Client: Which surface does this nanobody cover on its target, a RelE/ParE family toxin from a Segatella type II toxin-antitoxin system?

The target sequence is: MEIIWSDMALHQLDGILDYVEEHFGASVSRKTLDDIDSKVGRLLLFPESGTPDYSYSSKLLNDKVLIRHLNIGPNVVYYNIDGEIINIMVIAHYRQSTVTVVKMINRFIEHHTK

The starting nanobody is: QVQLVESGGGLVQPGGSLRLSCAASGFPFLLNDRSGMGWFRQAPGQGLEAVAAISLAGGDTYYADSVKGRFTISRDNSKNTLYLQMNSLRAEDTAVYYCAAFEIGALGSTIYIYYWGQGTLVTVSS

In silico complex, binder last:
């Protein structure tokens, strides 16, 4: 298994860490990153440990893509499993709307299907 | 000076139970969010499979789908010992079980397994 972060997810992560550093300091931001690293990295051992999102999956452009999520403090990581690859597609705050998250995931799917 | 010593393997009938132990000694206790311990198994002619893991910082537990609900990982920090309680054993659980200590790389890039036990054989057969 291999974990690949989308460009969008990396940008979102940077934004989360910058926000935390600005409001809570560098020490809290580093702990936030360590927590995300730890919980995402366990997918290498247990790729199906995230919660399946059947409702989100039904709203995608490709209805055979099953989305799973991990809750990591106030942040939610959305991923899928494609053979030996775990795609980290989106990381967003738990208050982010379902519509917005589905749009972000569909944007990822479009880039990886042509 | 780090040693992981497994025990508790043996022959058991289907539906039976075993409890595996892993005694750790000389193990560094620099806890961070990426550090963990776990049980891995290898059946004859097959690759290594992660069975269960526990984080050293938060105590979160993780299981392979094939053992979920039947196996329970736990630890006793005062004895520096990791346990695997295996219930409702099936023939497909037959394997050598290894205790391991590991750390997760940045962004989930890799799993670094720093220490392994010698392994203990579990045979589930009539």
């Amino acid at each position: 298994m291999e974990i690949i972060w989308s460009d969008m997810a990396l940008h979102q992560l940077d934004g989360i860490l910058d926000y935390v550093e600005e409001h809570f300091g560098a020490s809290v931001s580093r702990k936030t990153l360590d927590d995300i690293d730890s919980k995402v990295g366990r997918l290498l051992l247990f790729p199906e440990s995230g919660t399946p999102d059947y409702s989100y999956s039904s709203k995608l452009l490709n209805d055979k893509v099953l989305i799973r999520h991990l809750n990591i403090g106030p942040n939610v990581v959305y991923y899928n499993i494609d053979g030996e690859i775990i795609n980290i597609m989106v990381i967003a705050h738990y208050r982010q709307s379902t519509v917005t998250v589905v749009k972000m995931i569909n944007r990822f799917i479009e880039h990886h299907t042509k | 000076q780090v040693q992981l010593v497994e025990s508790g393997g043996g022959l058991v009938q289907p539906g039976g139970s075993l409890r595996l132990s892993c005694a750790a000694s000389g193990f560094p206790f620099l806890l961070n969010d990426r550090s963990g311990m776990g049980w891995f198994r290898q059946a004859p002619g097959q690759g290594l499979e992660a069975v269960a893991a526990i984080s050293l910082a938060g105590g979160d537990t993780y299981y392979a789908d094939s053992v979920k609900g039947r196996f329970t990982i736990s630890r006793d920090n005062s004895k520096n010992t990791l346990y695997l309680q295996m219930n409702s054993l099936r023939a497909e659980d037959t394997a050598v079980y290894y205790c391991a200590a590991f750390e997760i790389g940045a962004l989930g890039s890799t799993i670094y397994i720093y220490y392994w036990g010698q392994g203990t054989l579990v045979t589930v057969s009539s």

Consultant: The site in question centres on a helical stretch from Leu33 to Leu45. Acidic Asp34 and Asp37 lie toward one end, followed by small Gly41, basic Arg42 and hydrophobic Leu44 and Leu45. Beside it are a strand bearing Glu2, Ile3 and Trp5 and a loop bearing Phe46 and Glu48. Numbering is sequential along each chain, with no antibody scheme. All structures and outcomes here are computed, not measured.

Client: Is the variant with R34A and M37L in CDR1 and S55A in CDR2 expected to keep, gain or lose binding?

Consultant: It is likely to lose binding, so the starting design remains the parent sequence, the best so far. Neither is placed reliably on the target, so contacts cannot explain the loss, and no single swap can be blamed.

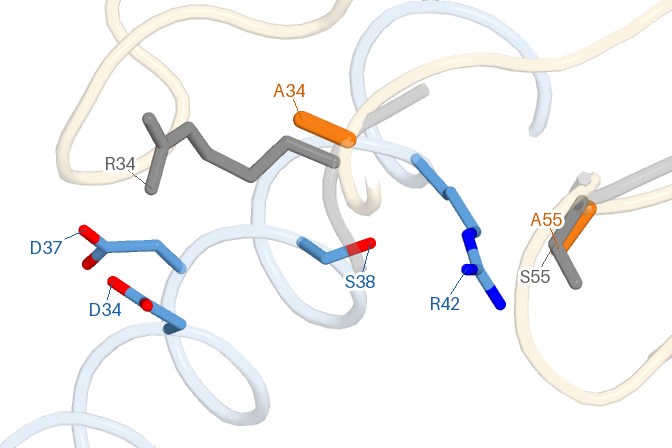
R34A and S55A near target Asp34, Asp37, Ser38 and Arg42, with old side chains gray, new ones orange and target residues blue. Throughout, dashed lines are the polar contacts of just the one model drawn; some don't hold up in repeat predictions, and the text doesn't count them.

Client: Evaluate the effect of R34A alone on affinity.

Consultant: Predicted affinity decreases. Trimming this CDR1 arginine to a methyl group removes both reach and positive charge. Either may matter, though the binding position is still uncertain.

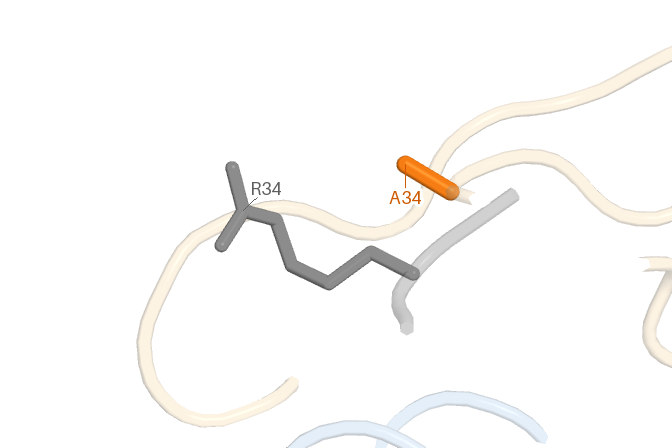
R34A, with the old binder laid onto the new pose and no target residue close enough to draw.

Client: Does the L107T variant bind less or more avidly than the parent sequence?

Consultant: Less avidly, by prediction. Threonine is shorter and more polar than leucine, so this CDR3 position may need hydrophobic bulk, but there are no dependable contacts to check.

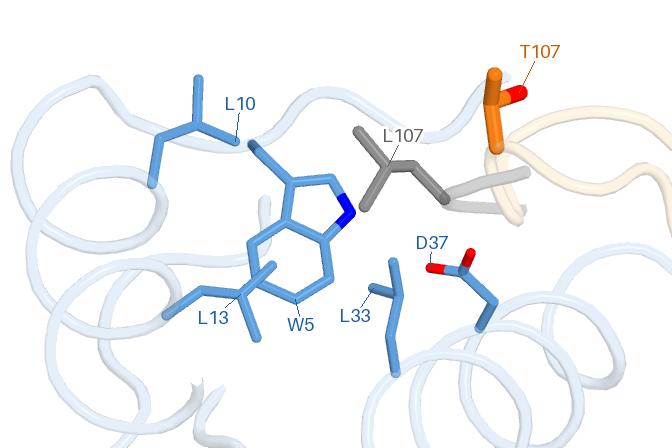
L107T near target Trp5, Leu10, Leu13, Leu33 and Asp37.

Client: Quick question: does A106Y make it bind better?

Consultant: No, predicted binding stays about the same, and Ala106 stays in CDR3. With neither version settled on the target, this says little about whether a large ring fits the interface.

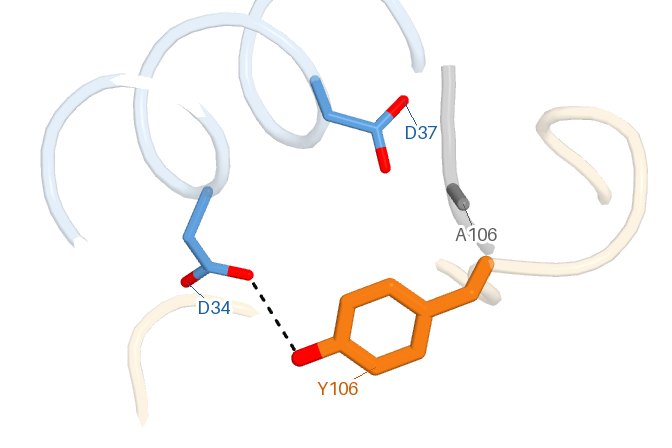
A106Y near target Asp34 and Asp37.

Client: Should G105D keep, gain or lose binding?

Consultant: It is likely to lose binding. Aspartate adds negative charge to CDR3 and restricts a backbone that glycine leaves flexible. The modelled complexes are too uncertain to say which matters.

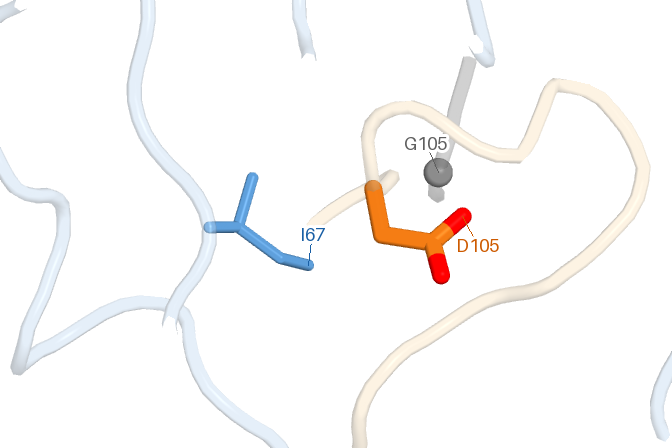
G105D near target Ile67, with the old binder laid onto the new pose.

Client: What is the effect of I111N on affinity?

Consultant: Computed affinity decreases. A branched hydrocarbon in CDR3 becomes a polar amide, perhaps costing useful hydrophobic surface, although neither design has a trustworthy placement.

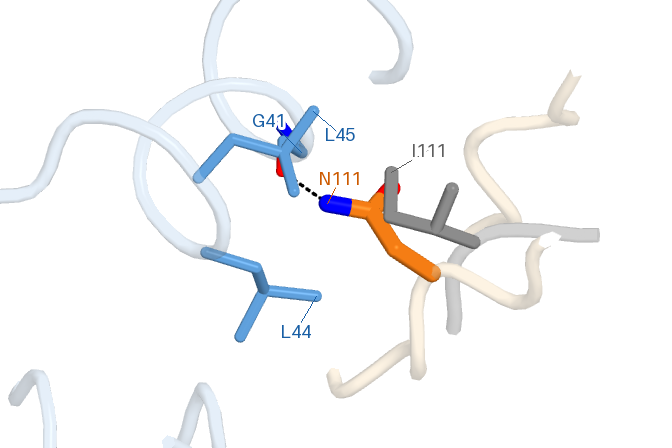
I111N near target Gly41, Leu44 and Leu45.

Client: Does the F102I variant bind less or more avidly?

Consultant: Less avidly, the prediction says. This CDR3 side chain stays hydrophobic but trades a flat ring for a branch beside the backbone. Shape may matter, but no reliable contacts show how.

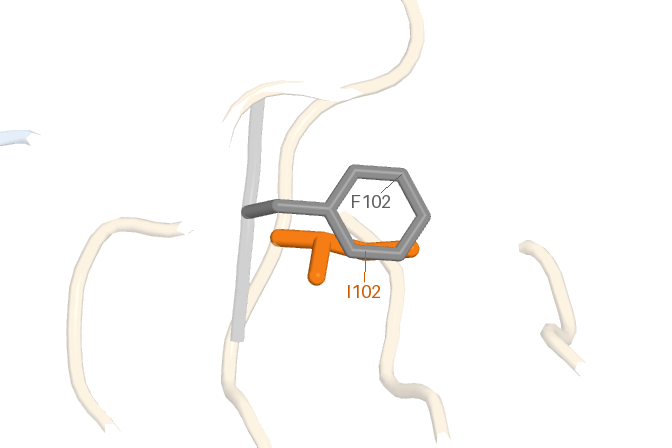
F102I, with the old binder laid onto the new pose and no target residue within drawing range.

Client: Does G105R improve binding?

Consultant: Yes, predicted binding goes up, and this becomes the parent sequence. The nanobody now takes a well-defined position, with its Arg105 just grazing target Asp37, Gly41 and Leu44. Such light contact hardly explains the gain. Positive charge may suit the nearby acidic patch, which would also fit the loss with aspartate here.

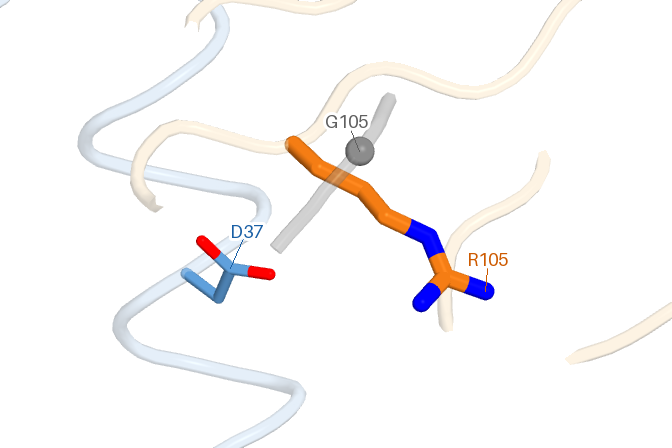
G105R near target Asp37.

Client: Is R34K expected to keep, gain or lose binding?

Consultant: It is likely to lose binding. In the parent sequence, binder Arg34 rests against target Asp34 and Ser38 and forms a salt bridge with that aspartate. With lysine, the placement becomes uncertain. Since alanine also does worse, I infer that the site prefers arginine's broad, hydrogen-bonding guanidinium group, and that charge alone is insufficient.

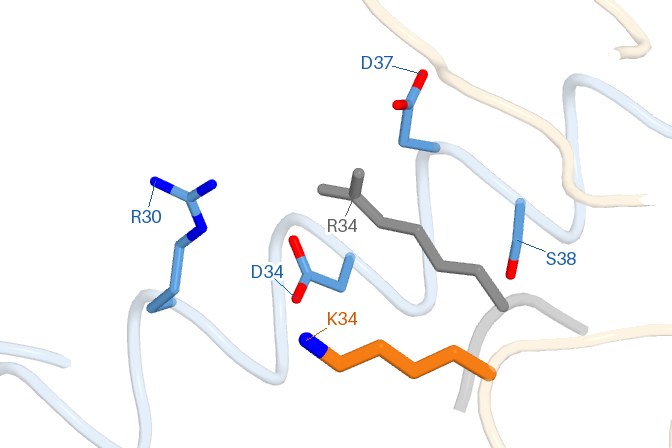
R34K laid onto the earlier design's pose, near target Arg30, Asp34, Asp37 and Ser38.

Client: Evaluate D60R, I104Y and T110S together.

Consultant: Predicted affinity decreases sharply, and the variant has no clear docking position. In the parent's CDR3, Ile104 sits against target Gly41, Arg42 and Leu45, while Thr110 brushes target Leu44. Asp60 in CDR2 lightly touches target Lys39 and Arg42. Tyrosine could crowd the helix, and arginine could repel those basic residues, but the swaps are not separated.

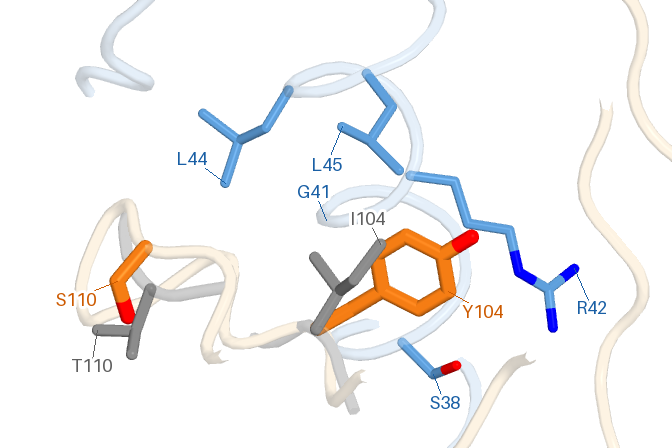
I104Y and T110S near target Ser38, Gly41, Arg42, Leu44 and Leu45.

Client: Does I104V bind less or more avidly than the parent sequence?

Consultant: More avidly, as modelled, so it is carried forward with Arg105. Valine keeps isoleucine's contacts with target Gly41, Arg42 and Leu45, while binder Ser109 stops resting on target Leu44. The contacts do not explain the gain. One carbon fewer may fit more comfortably against the helix, consistent with the poor showing of the tyrosine-containing variant.

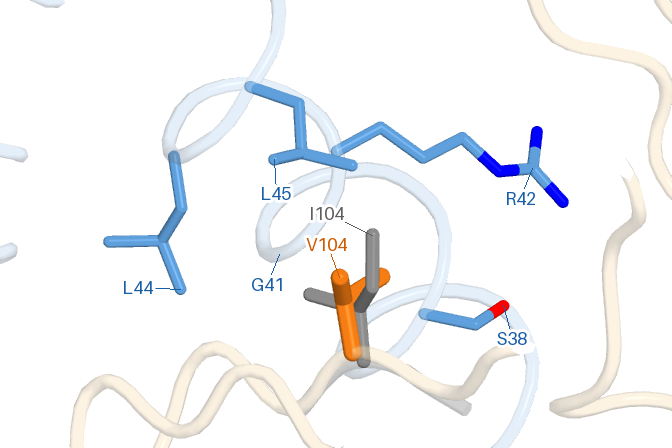
I104V near target Ser38, Gly41, Arg42, Leu44 and Leu45.

Client: Does F102W make it bind better?

Consultant: No, it is predicted to bind far worse. Binder Phe102 lies against target Leu45, and with tryptophan the complex is no longer well defined. The double ring may be too large. Given the earlier loss with isoleucine, hydrophobicity alone seems insufficient here.

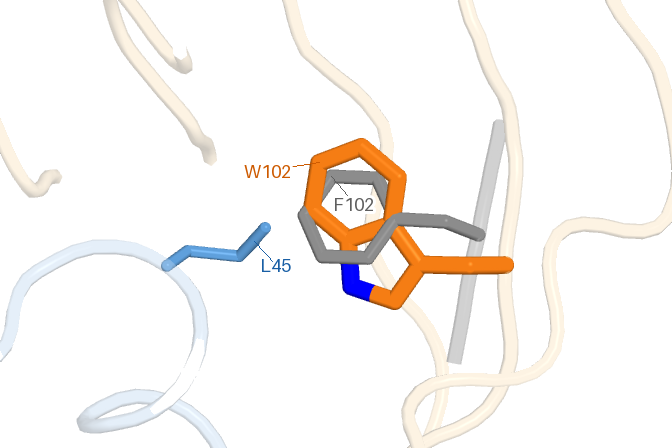
F102W near target Leu45.

Client: Would G36D, S55A and F102L together keep, gain or lose binding?

Consultant: They are likely to gain binding, and all three enter the parent sequence. In CDR1, Gly36 has no steady target contact, whereas Asp36 lies against target Arg42 and forms a salt bridge with it. Binder position 55 skims that arginine before and after, and Leu102 touches target Leu45 more lightly than phenylalanine does. Binder Arg34 also gains a salt bridge to target Asp37 and a hydrogen bond to target Ser38. Pairing with Arg42 is a plausible cause, but no variant isolates it.

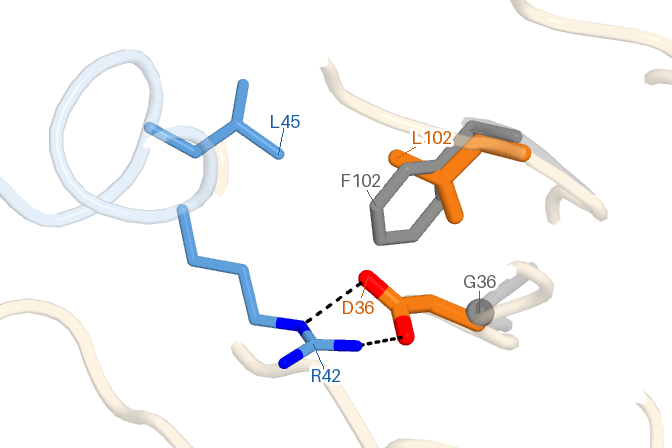
G36D and F102L near target Arg42 and Leu45.

Client: Evaluate A106Y on this parent sequence.

Consultant: Predicted affinity decreases greatly. Binder Ala106 nestles against target Trp5, Asp37 and Val40, and its backbone hydrogen-bonds to Asp37. Tyrosine retains a hydrogen bond but loses the backbone-to-backbone one and the packing. Other binder residues suffer too: Arg34 loses its bond to target Ser38, Val104 its packing on Leu45, and Leu107 its packing on Asp37. The ring probably pries open a snug fit. The same swap may look neutral in the starting design because there is no settled fit to disturb.

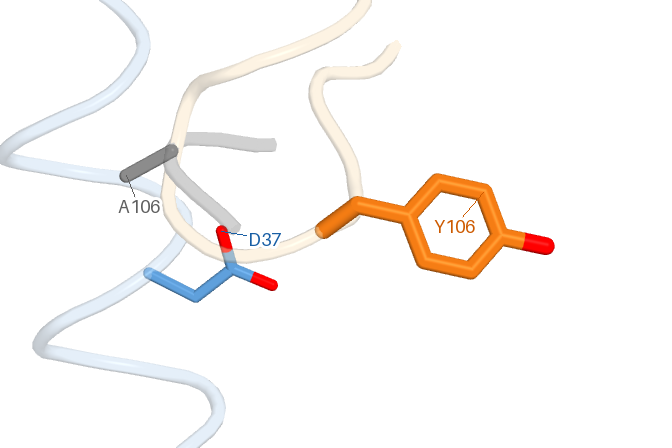
A106Y near target Asp37, with the old binder laid onto the new pose.

Client: Does the variant with R34G, R105S and L107D bind less or more avidly?

Consultant: Far less avidly, by prediction, and without a reliable placement. It removes the Arg34 side chain that bridges to target Asp34 and Asp37, the lightly touching Arg105, and Leu107, which leans on target Trp5 and Asp37. Losing two positive charges and adding a negative one beside an acidic patch is probably unfavorable, though each swap's share is unknown.

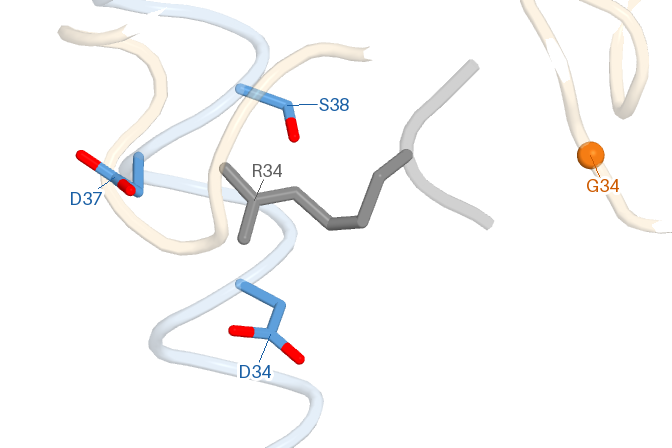
R34G laid onto the earlier design's pose, near target Asp34, Asp37 and Ser38.

Client: Quick question: does S35T help binding?

Consultant: No, computed binding stays about the same, so Ser35 remains. Neither residue makes lasting contact with the target from this CDR1 position, which may be why the extra methyl group matters little.

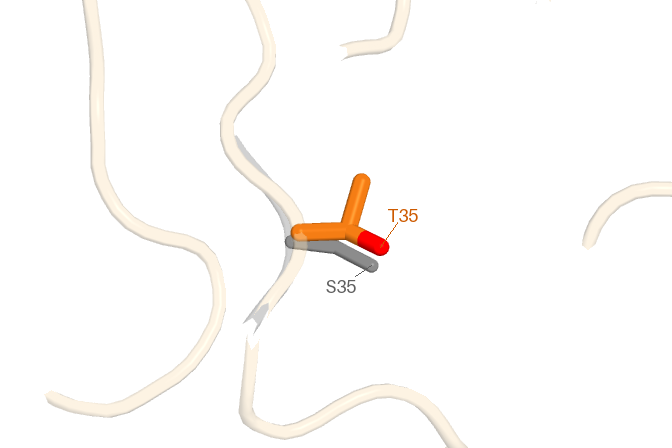
S35T, with no target residue close enough to draw.

Client: Is L31Y expected to keep, gain or lose binding?

Consultant: It is likely to keep it, and the parent sequence is unchanged. Neither side chain at this CDR1 position steadily touches the target. Binder Arg34 does lose its salt bridge to target Asp37 and its hydrogen bond to Ser38, suggesting that those particular links are dispensable.

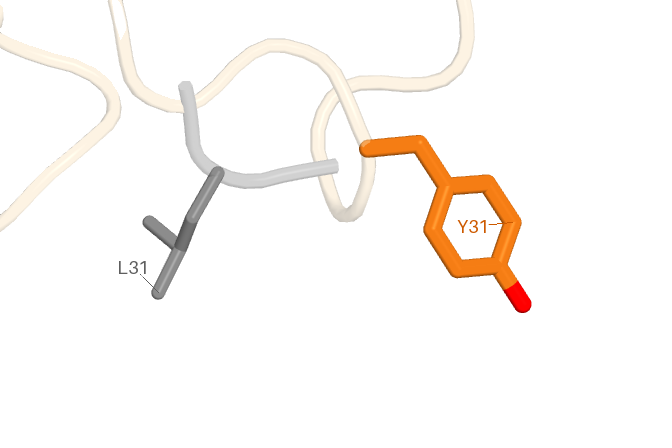
L31Y, with the old binder laid onto the new pose and no target residue near enough to show.

Client: Evaluate the effect of L107V, S109L and I111Q on affinity.

Consultant: Predicted affinity decreases steeply, and the docking becomes uncertain. In the parent's CDR3, Leu107 contacts target Trp5 and Asp37, Ser109 sits against target Glu2 and hydrogen-bonds to the backbone of Ile3, and Ile111 covers target Leu44 and Leu45. Valine shortens the first, leucine removes the second's hydroxyl, and glutamine makes the third polar. Any could contribute, and the earlier losses with L107T and I111N point the same way.

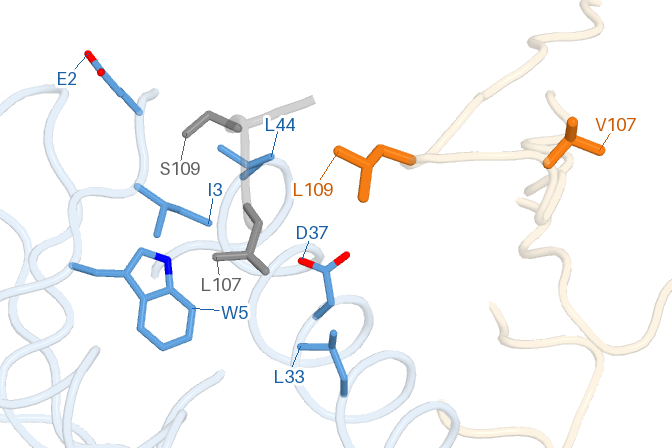
S109L and L107V laid onto the earlier design's pose, near target Glu2, Ile3, Trp5, Leu33, Asp37 and Leu44.

Client: Which design is best overall?

Consultant: The one carrying G36D, S55A, F102L, I104V and G105R. It is predicted to bind far better than the start, with a confidently modelled interface.

Its sequence is: QVQLVESGGGLVQPGGSLRLSCAASGFPFLLNDRSDMGWFRQAPGQGLEAVAAIALAGGDTYYADSVKGRFTISRDNSKNTLYLQMNSLRAEDTAVYYCAALEVRALGSTIYIYYWGQGTLVTVSS

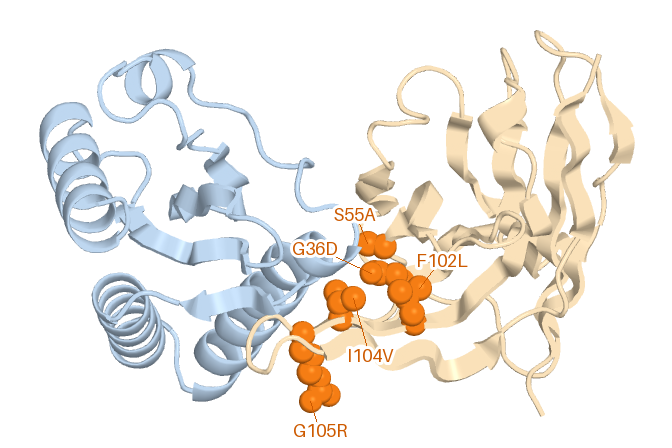
The whole final complex, with the target pale blue, the binder pale orange and side chains that differ from the start as orange spheres.

Client: What does this target want from a binder?

Consultant: The predictions favor matching the helix's charges from CDR1, with arginine at binder position 34 facing target Asp34 and Asp37, and aspartate at 36 facing target Arg42. Arginine at binder position 105 is also favored, despite its slight contact.

In CDR3, they favor closely fitted side chains: compact Val104 over target Gly41, tiny Ala106 where the two backbones meet, hydrophobic Leu107 on target Trp5, and Ile111 on target Leu44 and Leu45. Binder Ser109 supplies a hydrogen bond to the target strand, though it is never changed alone.

Around target Leu45 and Phe46, binder Phe40 and Ala50 in the framework and Ala53 and Tyr62 in CDR2 add packing, and Tyr62 hydrogen-bonds to target Arg42. Framework Asp65 sits close to the like-charged target Glu48. No variant probes these positions.

The predictions argue against replacing binder Arg34, or putting large rings at 106 and probably 104, tryptophan or isoleucine at 102, an acid at 105, or polar groups at 107 and 111.